The target is the zinc finger CGNR domain-containing protein, or possibly one domain of it. The binder is a nanobody, a single antibody domain that reaches its target mainly through three loops, CDR1, CDR2 and CDR3. Residues are numbered sequentially along each chain as shown.

Target sequence: MVTPMRGPPHSIPSGMPDPRPHLGEPLALDLLNTRWNSDGPQDLLTDTTGLDIWLTSAGLAGRATADEATRAAVLAARDAIHDVVRTDDPRARAALNAVLAHGRIRRTLTESGPAAEPEVADPAWLPAWLAAANLLDLLAAAPDRIRQCAHEECVLFFYDTSKNGTRRWHSMATCGNRAKAARHYAKKS

Starting binder sequence: QVQLVESGGGLVQAGGSLRLSCGASGTISYINVMGWYRQASGKQRELVASITVQRVTEYADSVKGRFTISRDNAKNTVYLQMNSLKPEDTAVYYCKAKETDGWWAYHYWGQGTQVTVSS

A model of the two together, with the target as the first chain:
Amino acid sequence: MVTPMRGPPHSIPSGMPDPRPHLGEPLALDLLNTRWNSDGPQDLLTDTTGLDIWLTSAGLAGRATADEATRAAVLAARDAIHDVVRTDDPRARAALNAVLAHGRIRRTLTESGPAAEPEVADPAWLPAWLAAANLLDLLAAAPDRIRQCAHEECVLFFYDTSKNGTRRWHSMATCGNRAKAARHYAKKS
Amino acid sequence: QVQLVESGGGLVQAGGSLRLSCGASGTISYINVMGWYRQASGKQRELVASITVQRVTEYADSVKGRFTISRDNAKNTVYLQMNSLKPEDTAVYYCKAKETDGWWAYHYWGQGTQVTVSS
Repeated sequence: MVTPMRGPPHSIPSGMPDPRPHLGEPLALDLLNTRWNSDGPQDLLTDTTGLDIWLTSAGLAGRATADEATRAAVLAARDAIHDVVRTDDPRARAALNAVLAHGRIRRTLTESGPAAEPEVADPAWLPAWLAAANLLDLLAAAPDRIRQCAHEECVLFFYDTSKNGTRRWHSMATCGNRAKAARHYAKKS
Repeated sequence: QVQLVESGGGLVQAGGSLRLSCGASGTISYINVMGWYRQASGKQRELVASITVQRVTEYADSVKGRFTISRDNAKNTVYLQMNSLKPEDTAVYYCKAKETDGWWAYHYWGQGTQVTVSS
């Protein structure tokens, strides 16, 4: 159930804290982590207030407007990214490519050297495009390090930057230690 | 709905080997983790080994070096190669799978397969 916004958008308090349990992942995975479970399903992107929080946390607040057009584009990217990281289905690739089609990279040579700049004509698609492009960067660098937390009740994603590439949990202090403590006892259904 | 079916259990002499298999079928979304648990008579069920879709593994201390877990993602099938078996490995072995969607983790168990190691 989506709670309607009260009053005009300008009445929303600036700088509301981000309620998510895990921050700091690359943009594509940070976008996936706008959904989590805490006494039931949580979705930061249910409305434009939550979108504003996400854009601020992602460093995009000055580059995008938290409106319904932007929310719809970001949701499309979230779904496409989610499907790509979970499947090898051509439809998942097509959905991601549909998001990527909203922009391009312009390459230039500046006084300080080579530069590459995103060009996204429809500004509603800029955050969505950036998240989808970030996924391509992760896939090009180390696709096997894009992981979902192995803790039994966790759905969060992380990029494994550990030296040995053997992380199973998004946080050892929370999910890792709980998993070790629980493995002597099978969970009931 | 996911169903898990184990196979490969049986009676084996100490020092011998067995290979367990567990296939997942039904309506499958994304099986993030597959693994093996065991329950000896009169004891609580304990983790033996688990493996993620990226093949990151975890083993109980009692089986490290003797057991190897592996996974065929295309078939949604997990295997447990059990070498150097000891009588203390005697138990019912259960397959477990963690399936996820966007918010939920769902857990499925097989019906179990008996492994008996005679001295």

The target site mixes several kinds of surface. Arg86, Arg147, Arg168 and Arg183 supply positive charge, Glu152 and Glu153 supply negative charge, and a strand region from Arg35 to Asp43 includes Pro41. Between them lie Gln148, Cys149 and Val155.

Every structure and every verdict on binding here is a computer estimate; nothing has been measured. Each step edits the template, meaning the best design so far, and an edited design replaces it only if it is predicted to bind better.

## Step 1: Ser50, Val56 and Thr100

Problem: Suppose someone swaps in Ser50→His/Val56→Ser/Thr100→Val, two edits in CDR2 and one in CDR3. Would that be an upgrade for binding?

Solution: No, a large predicted downgrade, so the template stays. In the template, Ser50 hydrogen-bonds target Arg168, Val56 packs against Thr166 and Arg168, and Thr100 hydrogen-bonds Gln148. The variant has no reliable modelled pose, so its new contacts can't be read. Valine probably costs the Gln148 bond, since its side chain is nonpolar, but the three edits can't be separated.

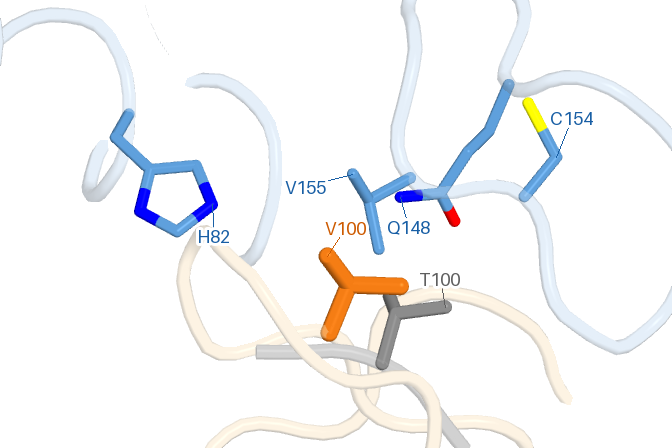
Thr100→Val, with the old side chain in gray, the new one in orange, and target residues His82, Gln148, Cys154 and Val155 in blue. Dashes in these pictures mark polar contacts in a single prediction; the discussion ignores those that don't recur across predictions.

## Step 2: Val56 alone

Problem: Claim: the Val56→Pro variant (CDR2) and the template bind the target about equally. True or false?

Solution: False; the variant is predicted to bind far worse, and the template stays. Val56 packs on target Thr166 and Arg168, and its backbone hydrogen-bonds Arg168. With proline, the model settles on no dependable arrangement. A likely reason is that proline's ring constrains the very backbone that makes this bond.

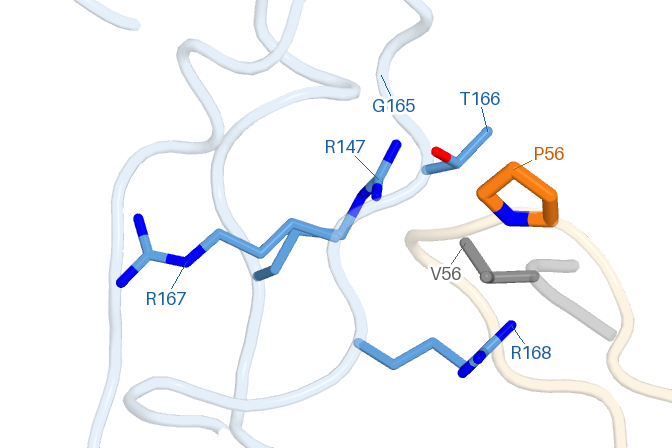
Val56→Pro beside target residues Arg147, Gly165, Thr166, Arg167 and Arg168.

## Step 3: Val56, Gly102 and Trp103

Problem: Sort Val56→Asp/Gly102→Tyr/Trp103→Tyr, one CDR2 edit and two in CDR3, into one of three bins: stronger binder, weaker binder, or no change.

Solution: No change, by prediction, so the template stays. Asp56 keeps Val56's contacts with target Thr166 and Arg168. Tyr102 packs on Arg35 and His82, where glycine makes only slight contact. Tyr103 still packs on Arg35, Pro41 and Gln42 but gives up tryptophan's side-chain bond to the Gln42 backbone. Gains and losses may offset each other, though the set doesn't show each edit's share.

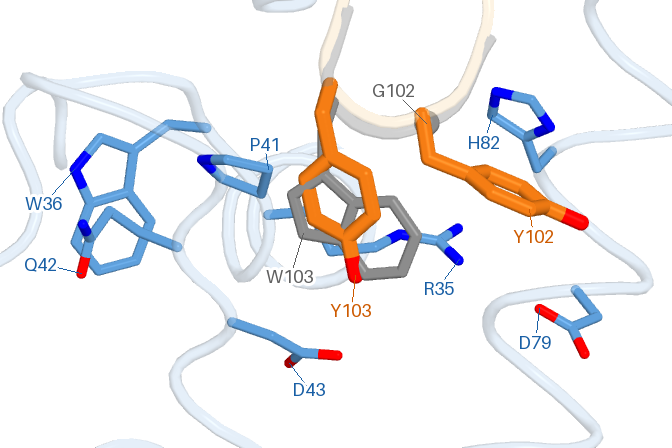
Trp103→Tyr and Gly102→Tyr near target residues Arg35, Trp36, Pro41, Gln42, Asp43, Asp79 and His82.

## Step 4: Lys98, Trp103 and Trp104

Problem: Is the Lys98→Trp/Trp103→Thr/Trp104→Thr variant, edited entirely in CDR3, a stronger or weaker binder than the template?

Solution: Weaker, by a large predicted margin; the template stays. Lys98 hydrogen-bonds the backbone of target Cys149, His151 and Cys154 and packs on Glu152. Trp103 and Trp104 both pack on Pro41. No replacement contacts can be trusted in the variant's model. The edits remove a positive charge near Glu152 and two aromatic rings near proline, a plausible but unseparated set of causes.

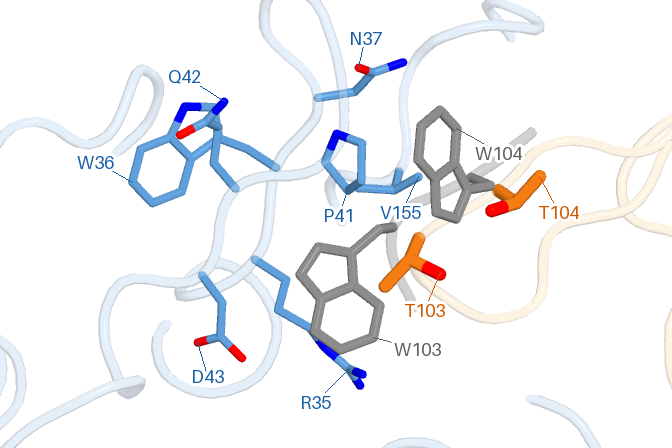
Trp103→Thr and Trp104→Thr near target residues Arg35, Trp36, Asn37, Pro41, Gln42, Asp43 and Val155.

## Step 5: Asn32

Problem: Explain whether the Asn32→Phe variant (CDR1) gains or loses affinity for the target compared with the template.

Solution: It is predicted to lose a great deal of affinity, and the template stays. Asn32 packs on target Gln148, and its side chain hydrogen-bonds the Cys149 backbone. Phenylalanine's pose is too uncertain to interpret, but its nonpolar side chain can't make that bond, which probably matters.

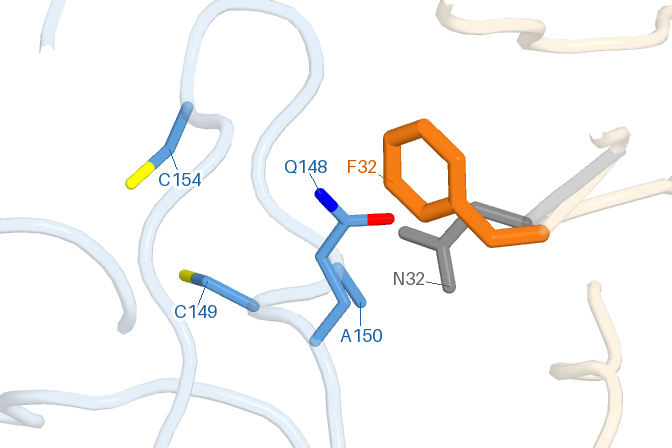
Asn32→Phe, laid onto the earlier design's pose, with target residues Gln148, Cys149, Ala150 and Cys154.

## Step 6: His107

Problem: Suppose someone swaps in His107→Asn, late in CDR3. Would that be an upgrade for binding?

Solution: Yes, a predicted upgrade, and this variant becomes the template. Asn107 repeats histidine's contacts: packing on target Glu152 and a side-chain bond to its backbone. Elsewhere, Thr100 loses packing on Val155, and Trp103 loses its bonds to Asn37 and the Gln42 backbone. The listed contacts therefore don't explain the gain.

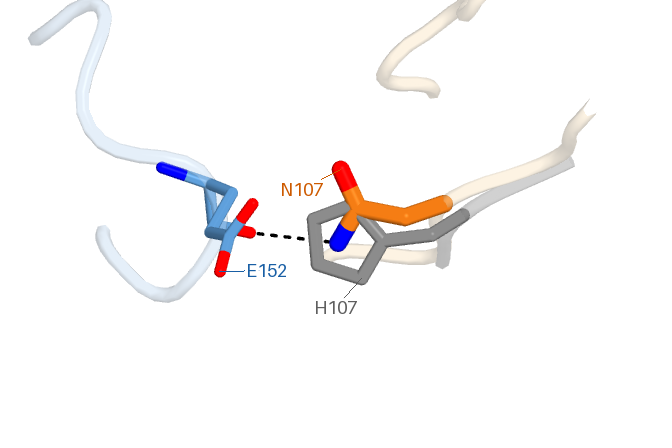
His107→Asn beside target residue Glu152.

## Step 7: Tyr30

Problem: Claim: the Tyr30→Gly variant (CDR1) and the template bind the target about equally. True or false?

Solution: False; the variant is predicted to bind worse, and the template stays. Tyr30 packs on target Arg86. Glycine makes no lasting contact, and neighboring Ser29 loses its hydrogen bond to Arg86. Glycine has no side chain to cover the arginine, which likely accounts for the drop.

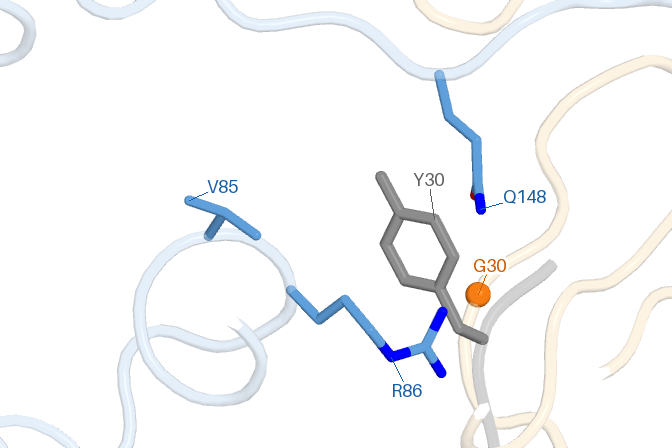
Tyr30→Gly near target residues Val85, Arg86 and Gln148.

## Step 8: Tyr30 again

Problem: Sort Tyr30→Phe into one of three bins: stronger binder, weaker binder, or no change.

Solution: No change is predicted, so the template stays. Like tyrosine, Phe30 packs on target Arg86. The two differ by one hydroxyl group, which seems to add little here; the aromatic ring appears to be the useful part.

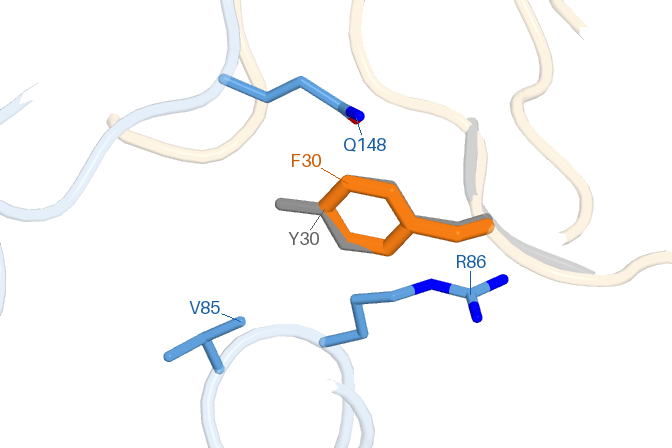
Tyr30→Phe near target residues Val85, Arg86 and Gln148.

## Step 9: Asn32 to a small polar residue

Problem: Is the Asn32→Ser variant a stronger or weaker binder than the template?

Solution: Weaker, again by a large predicted margin; the template stays. Asn32's side-chain bond to the target's Cys149 backbone disappears, and Ser32 only grazes Gln148. Serine is polar but shorter, so polarity alone is probably not enough.

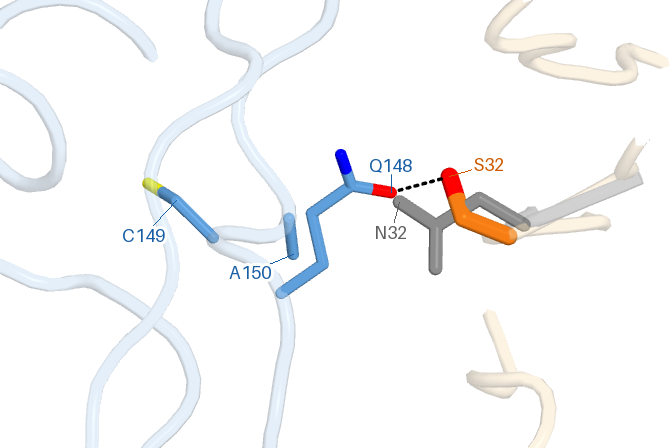
Asn32→Ser near target residues Gln148, Cys149 and Ala150.

## Step 10: Gln54

Problem: Explain whether the Gln54→Glu variant (CDR2) gains or loses affinity for the target compared with the template.

Solution: Neither; predicted affinity is about the same, and the template stays. Glu54 still packs on target Arg147 but loses contact with Asp144 and the bond to the Ile146 backbone. Leu47's packing on Arg183 and Glu58's salt bridge to Arg183 also go. Attraction between the new negative charge and Arg147 may compensate.

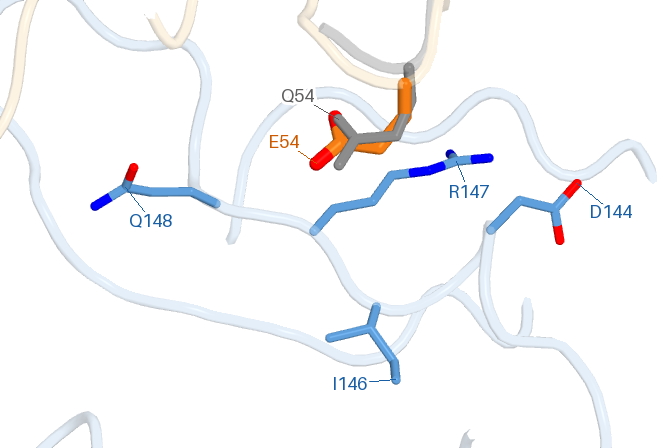
Gln54→Glu near target residues Asp144, Ile146, Arg147 and Gln148.

## Step 11: Glu58

Problem: Suppose someone swaps in Glu58→His, in CDR2. Would that be an upgrade for binding?

Solution: No, a large predicted downgrade; the template stays. Glu58 forms salt bridges with target Arg168 and Arg183. His58 makes only marginal contact with Arg168, and Val56's backbone bond to Arg168 is lost too. Losing a negative charge between two arginines is the likely cause.

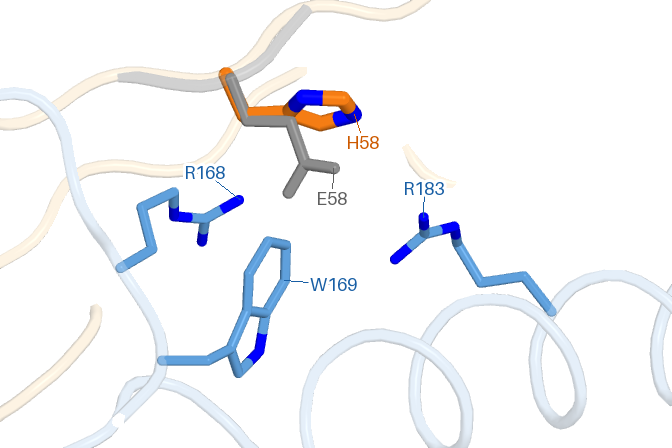
Glu58→His near target residues Arg168, Trp169 and Arg183.

## Step 12: Tyr30 to an aliphatic residue

Problem: Claim: the Tyr30→Leu variant and the template bind the target about equally. True or false?

Solution: False; the variant is predicted to bind worse, and the template stays. Leu30 still packs on target Arg86, so contact alone doesn't preserve binding. Leucine lacks an aromatic ring, and rings often pair well with positive charge, which may explain the difference.

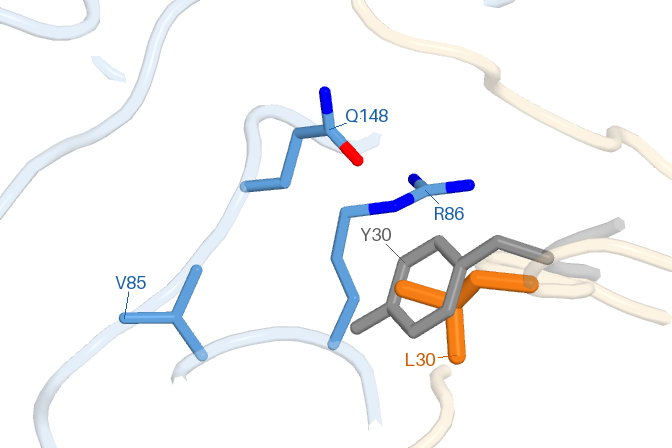
Tyr30→Leu near target residues Val85, Arg86 and Gln148.

## Step 13: Asn32, Trp104 and Asn107

Problem: Sort Asn32→Asp/Trp104→Glu/Asn107→His, one CDR1 edit and two in CDR3, into one of three bins: stronger binder, weaker binder, or no change.

Solution: Weaker binder, by a large predicted margin; the template stays. At stake are Asn32's bond to the target's Cys149 backbone, Trp104's packing on Gly40 and Pro41, and Asn107's contacts with Glu152. The variant's placement is too doubtful to show what replaces them. Glutamate swaps a ring for a charge beside proline, a poor match, but blame can't be assigned to one edit.

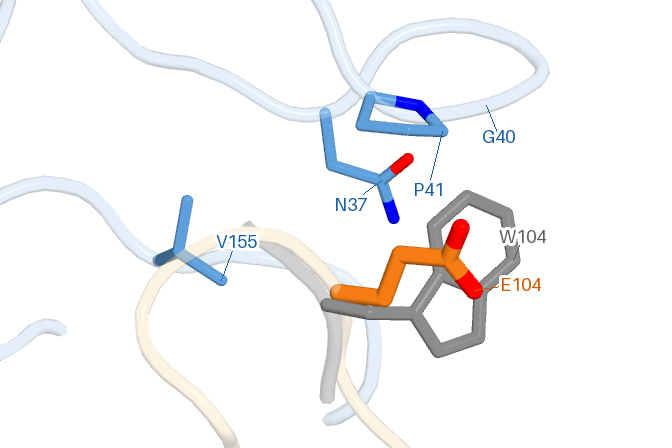
Trp104→Glu near target residues Asn37, Gly40, Pro41 and Val155.

## Step 14: Asn32→Phe on the current template

Problem: Is the Asn32→Phe variant, now built on the template carrying Asn107, a stronger or weaker binder than that template?

Solution: Weaker, with a large predicted loss, as on the earlier template; the template stays. Asn32's bond to the target's Cys149 backbone is again at risk, and the model again gives no clear pose. Phenylalanine's inability to replace that polar contact remains the likeliest reason.

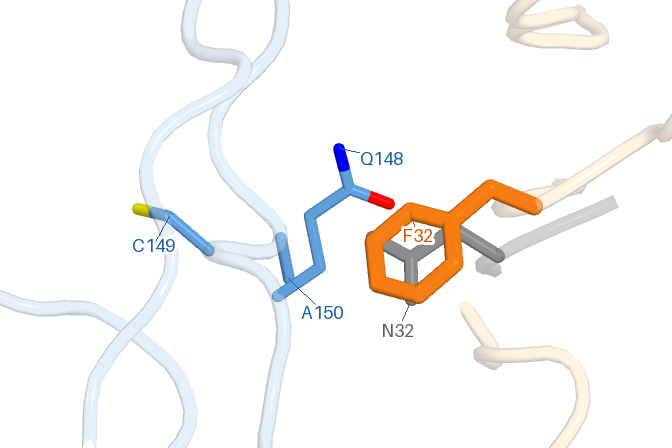
Asn32→Phe near target residues Gln148, Cys149 and Ala150.

## Step 15: Thr100

Problem: Explain whether the Thr100→Glu variant (CDR3) gains or loses affinity for the target compared with the template.

Solution: It loses affinity, by a large predicted amount, and the template stays. Thr100 packs on and hydrogen-bonds target Gln148, while its backbone bonds Arg86. Glutamate's contacts can't be resolved. Although Arg86 is nearby, a larger, charged side chain probably fits poorly where threonine sits.

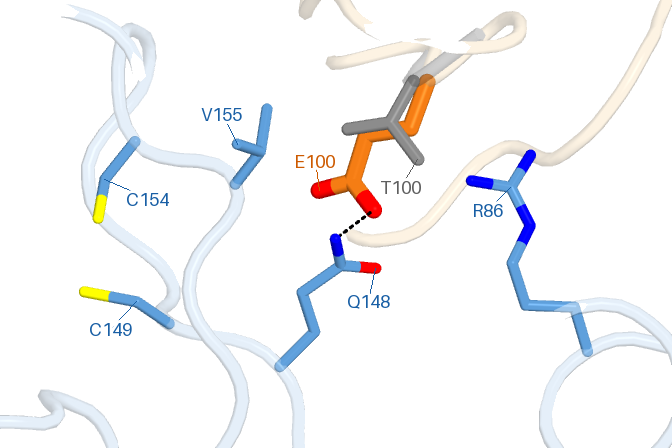
Thr100→Glu near target residues Arg86, Gln148, Cys149, Cys154 and Val155.

## Step 16: Trp104

Problem: Suppose someone swaps in Trp104→Tyr, in CDR3. Would that be an upgrade for binding?

Solution: Yes, a predicted upgrade, and this variant becomes the template. Tyr104 keeps the packing on target Pro41 but drops Gly40. Neighboring Trp103 gains a side-chain bond to the Gln42 backbone. Perhaps a smaller aromatic ring serves Pro41 well enough while letting Trp103 settle better.

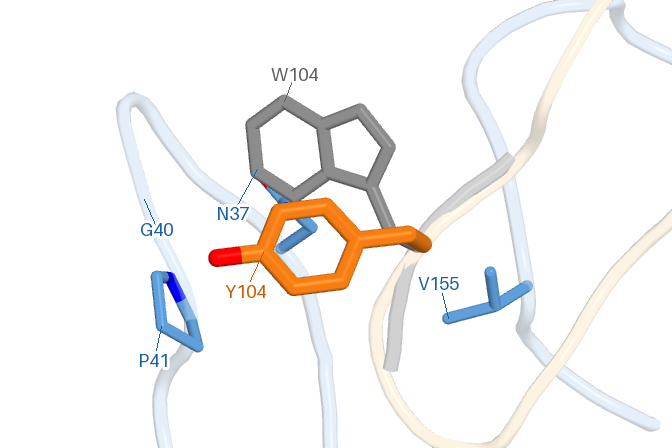
Trp104→Tyr near target residues Asn37, Gly40, Pro41 and Val155.

## Step 17: Val56 to a larger aliphatic residue

Problem: Claim: the Val56→Ile variant and the template bind the target about equally. True or false?

Solution: True, about equally, by prediction; the template stays. Ile56 keeps the packing on target Thr166 and Arg168 and the backbone bond to Arg168, and adds packing on Arg147. Isoleucine is only slightly larger than valine, so the extra contact may be worth little.

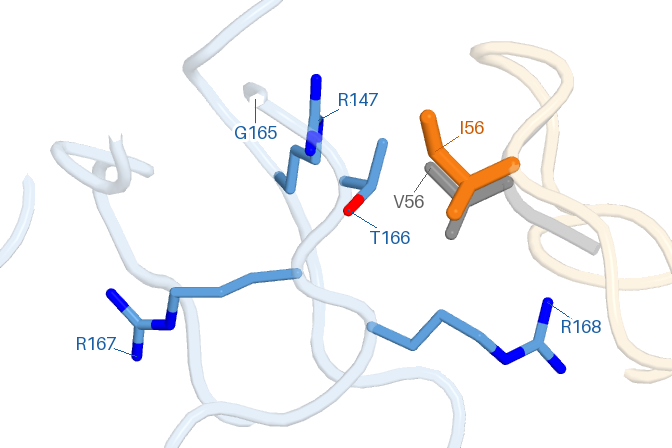
Val56→Ile near target residues Arg147, Gly165, Thr166, Arg167 and Arg168.

## Step 18: Val56, Gly102 and Tyr106

Problem: Sort Val56→Ile/Gly102→Tyr/Tyr106→Thr, one CDR2 edit and two in CDR3, into one of three bins: stronger binder, weaker binder, or no change.

Solution: Stronger binder, by prediction, and this variant becomes the template. Ile56 again adds packing on target Arg147, and Tyr102 packs on Arg35 and His82. Position 106 has no steady contact before or after. Thr100 gains a bond to Arg86 and packing on Val155. Since Val56→Ile alone is neutral on this same template, the gain probably needs Gly102→Tyr, Tyr106→Thr or the combination.

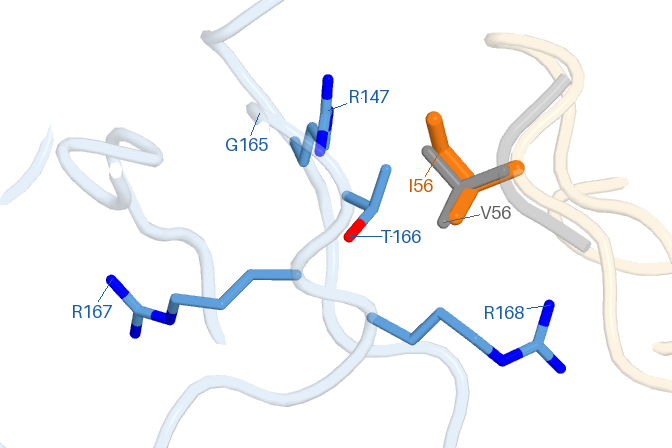
Val56→Ile near target residues Arg147, Gly165, Thr166, Arg167 and Arg168.

## The design that results

The step 18 variant is the overall best, and is predicted to bind far better than the starting design. It carries Val56→Ile, Gly102→Tyr, Trp104→Tyr, Tyr106→Thr and His107→Asn.

Final binder sequence: QVQLVESGGGLVQAGGSLRLSCGASGTISYINVMGWYRQASGKQRELVASITVQRITEYADSVKGRFTISRDNAKNTVYLQMNSLKPEDTAVYYCKAKETDYWYATNYWGQGTQVTVSS

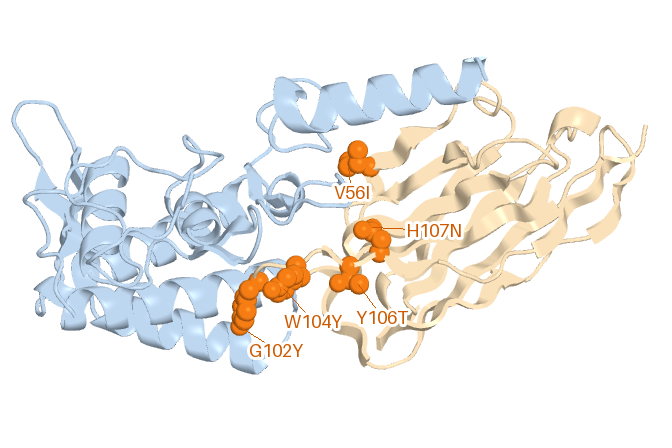
The whole final complex, with the target in pale blue, the binder in pale orange, and side chains that differ from the start as orange spheres.

## What this target wants from a binder

The predictions favor an aromatic residue at binder position 30, facing target Arg86: tyrosine and phenylalanine are level, while leucine and glycine fall behind. They favor asparagine at 32, where serine and phenylalanine each fail alone and aspartate appears only in a failing set.

In CDR2, keep a negative charge at 58 for Arg168 and Arg183. At 56, valine and isoleucine both work; avoid proline. Aspartate is tolerated there within one neutral set. Position 54 accepts glutamine or glutamate.

In CDR3, keep threonine at 100: glutamate fails alone, and valine appears only in a failing set. Tyrosine is preferred over tryptophan at 104, beside Pro41, and asparagine over histidine at 107, beside Glu152. Keeping Lys98 and an aromatic residue at 103 looks prudent, though the evidence comes from combined edits. Tyrosine at 102 is promising for the same reason, and with the same doubt.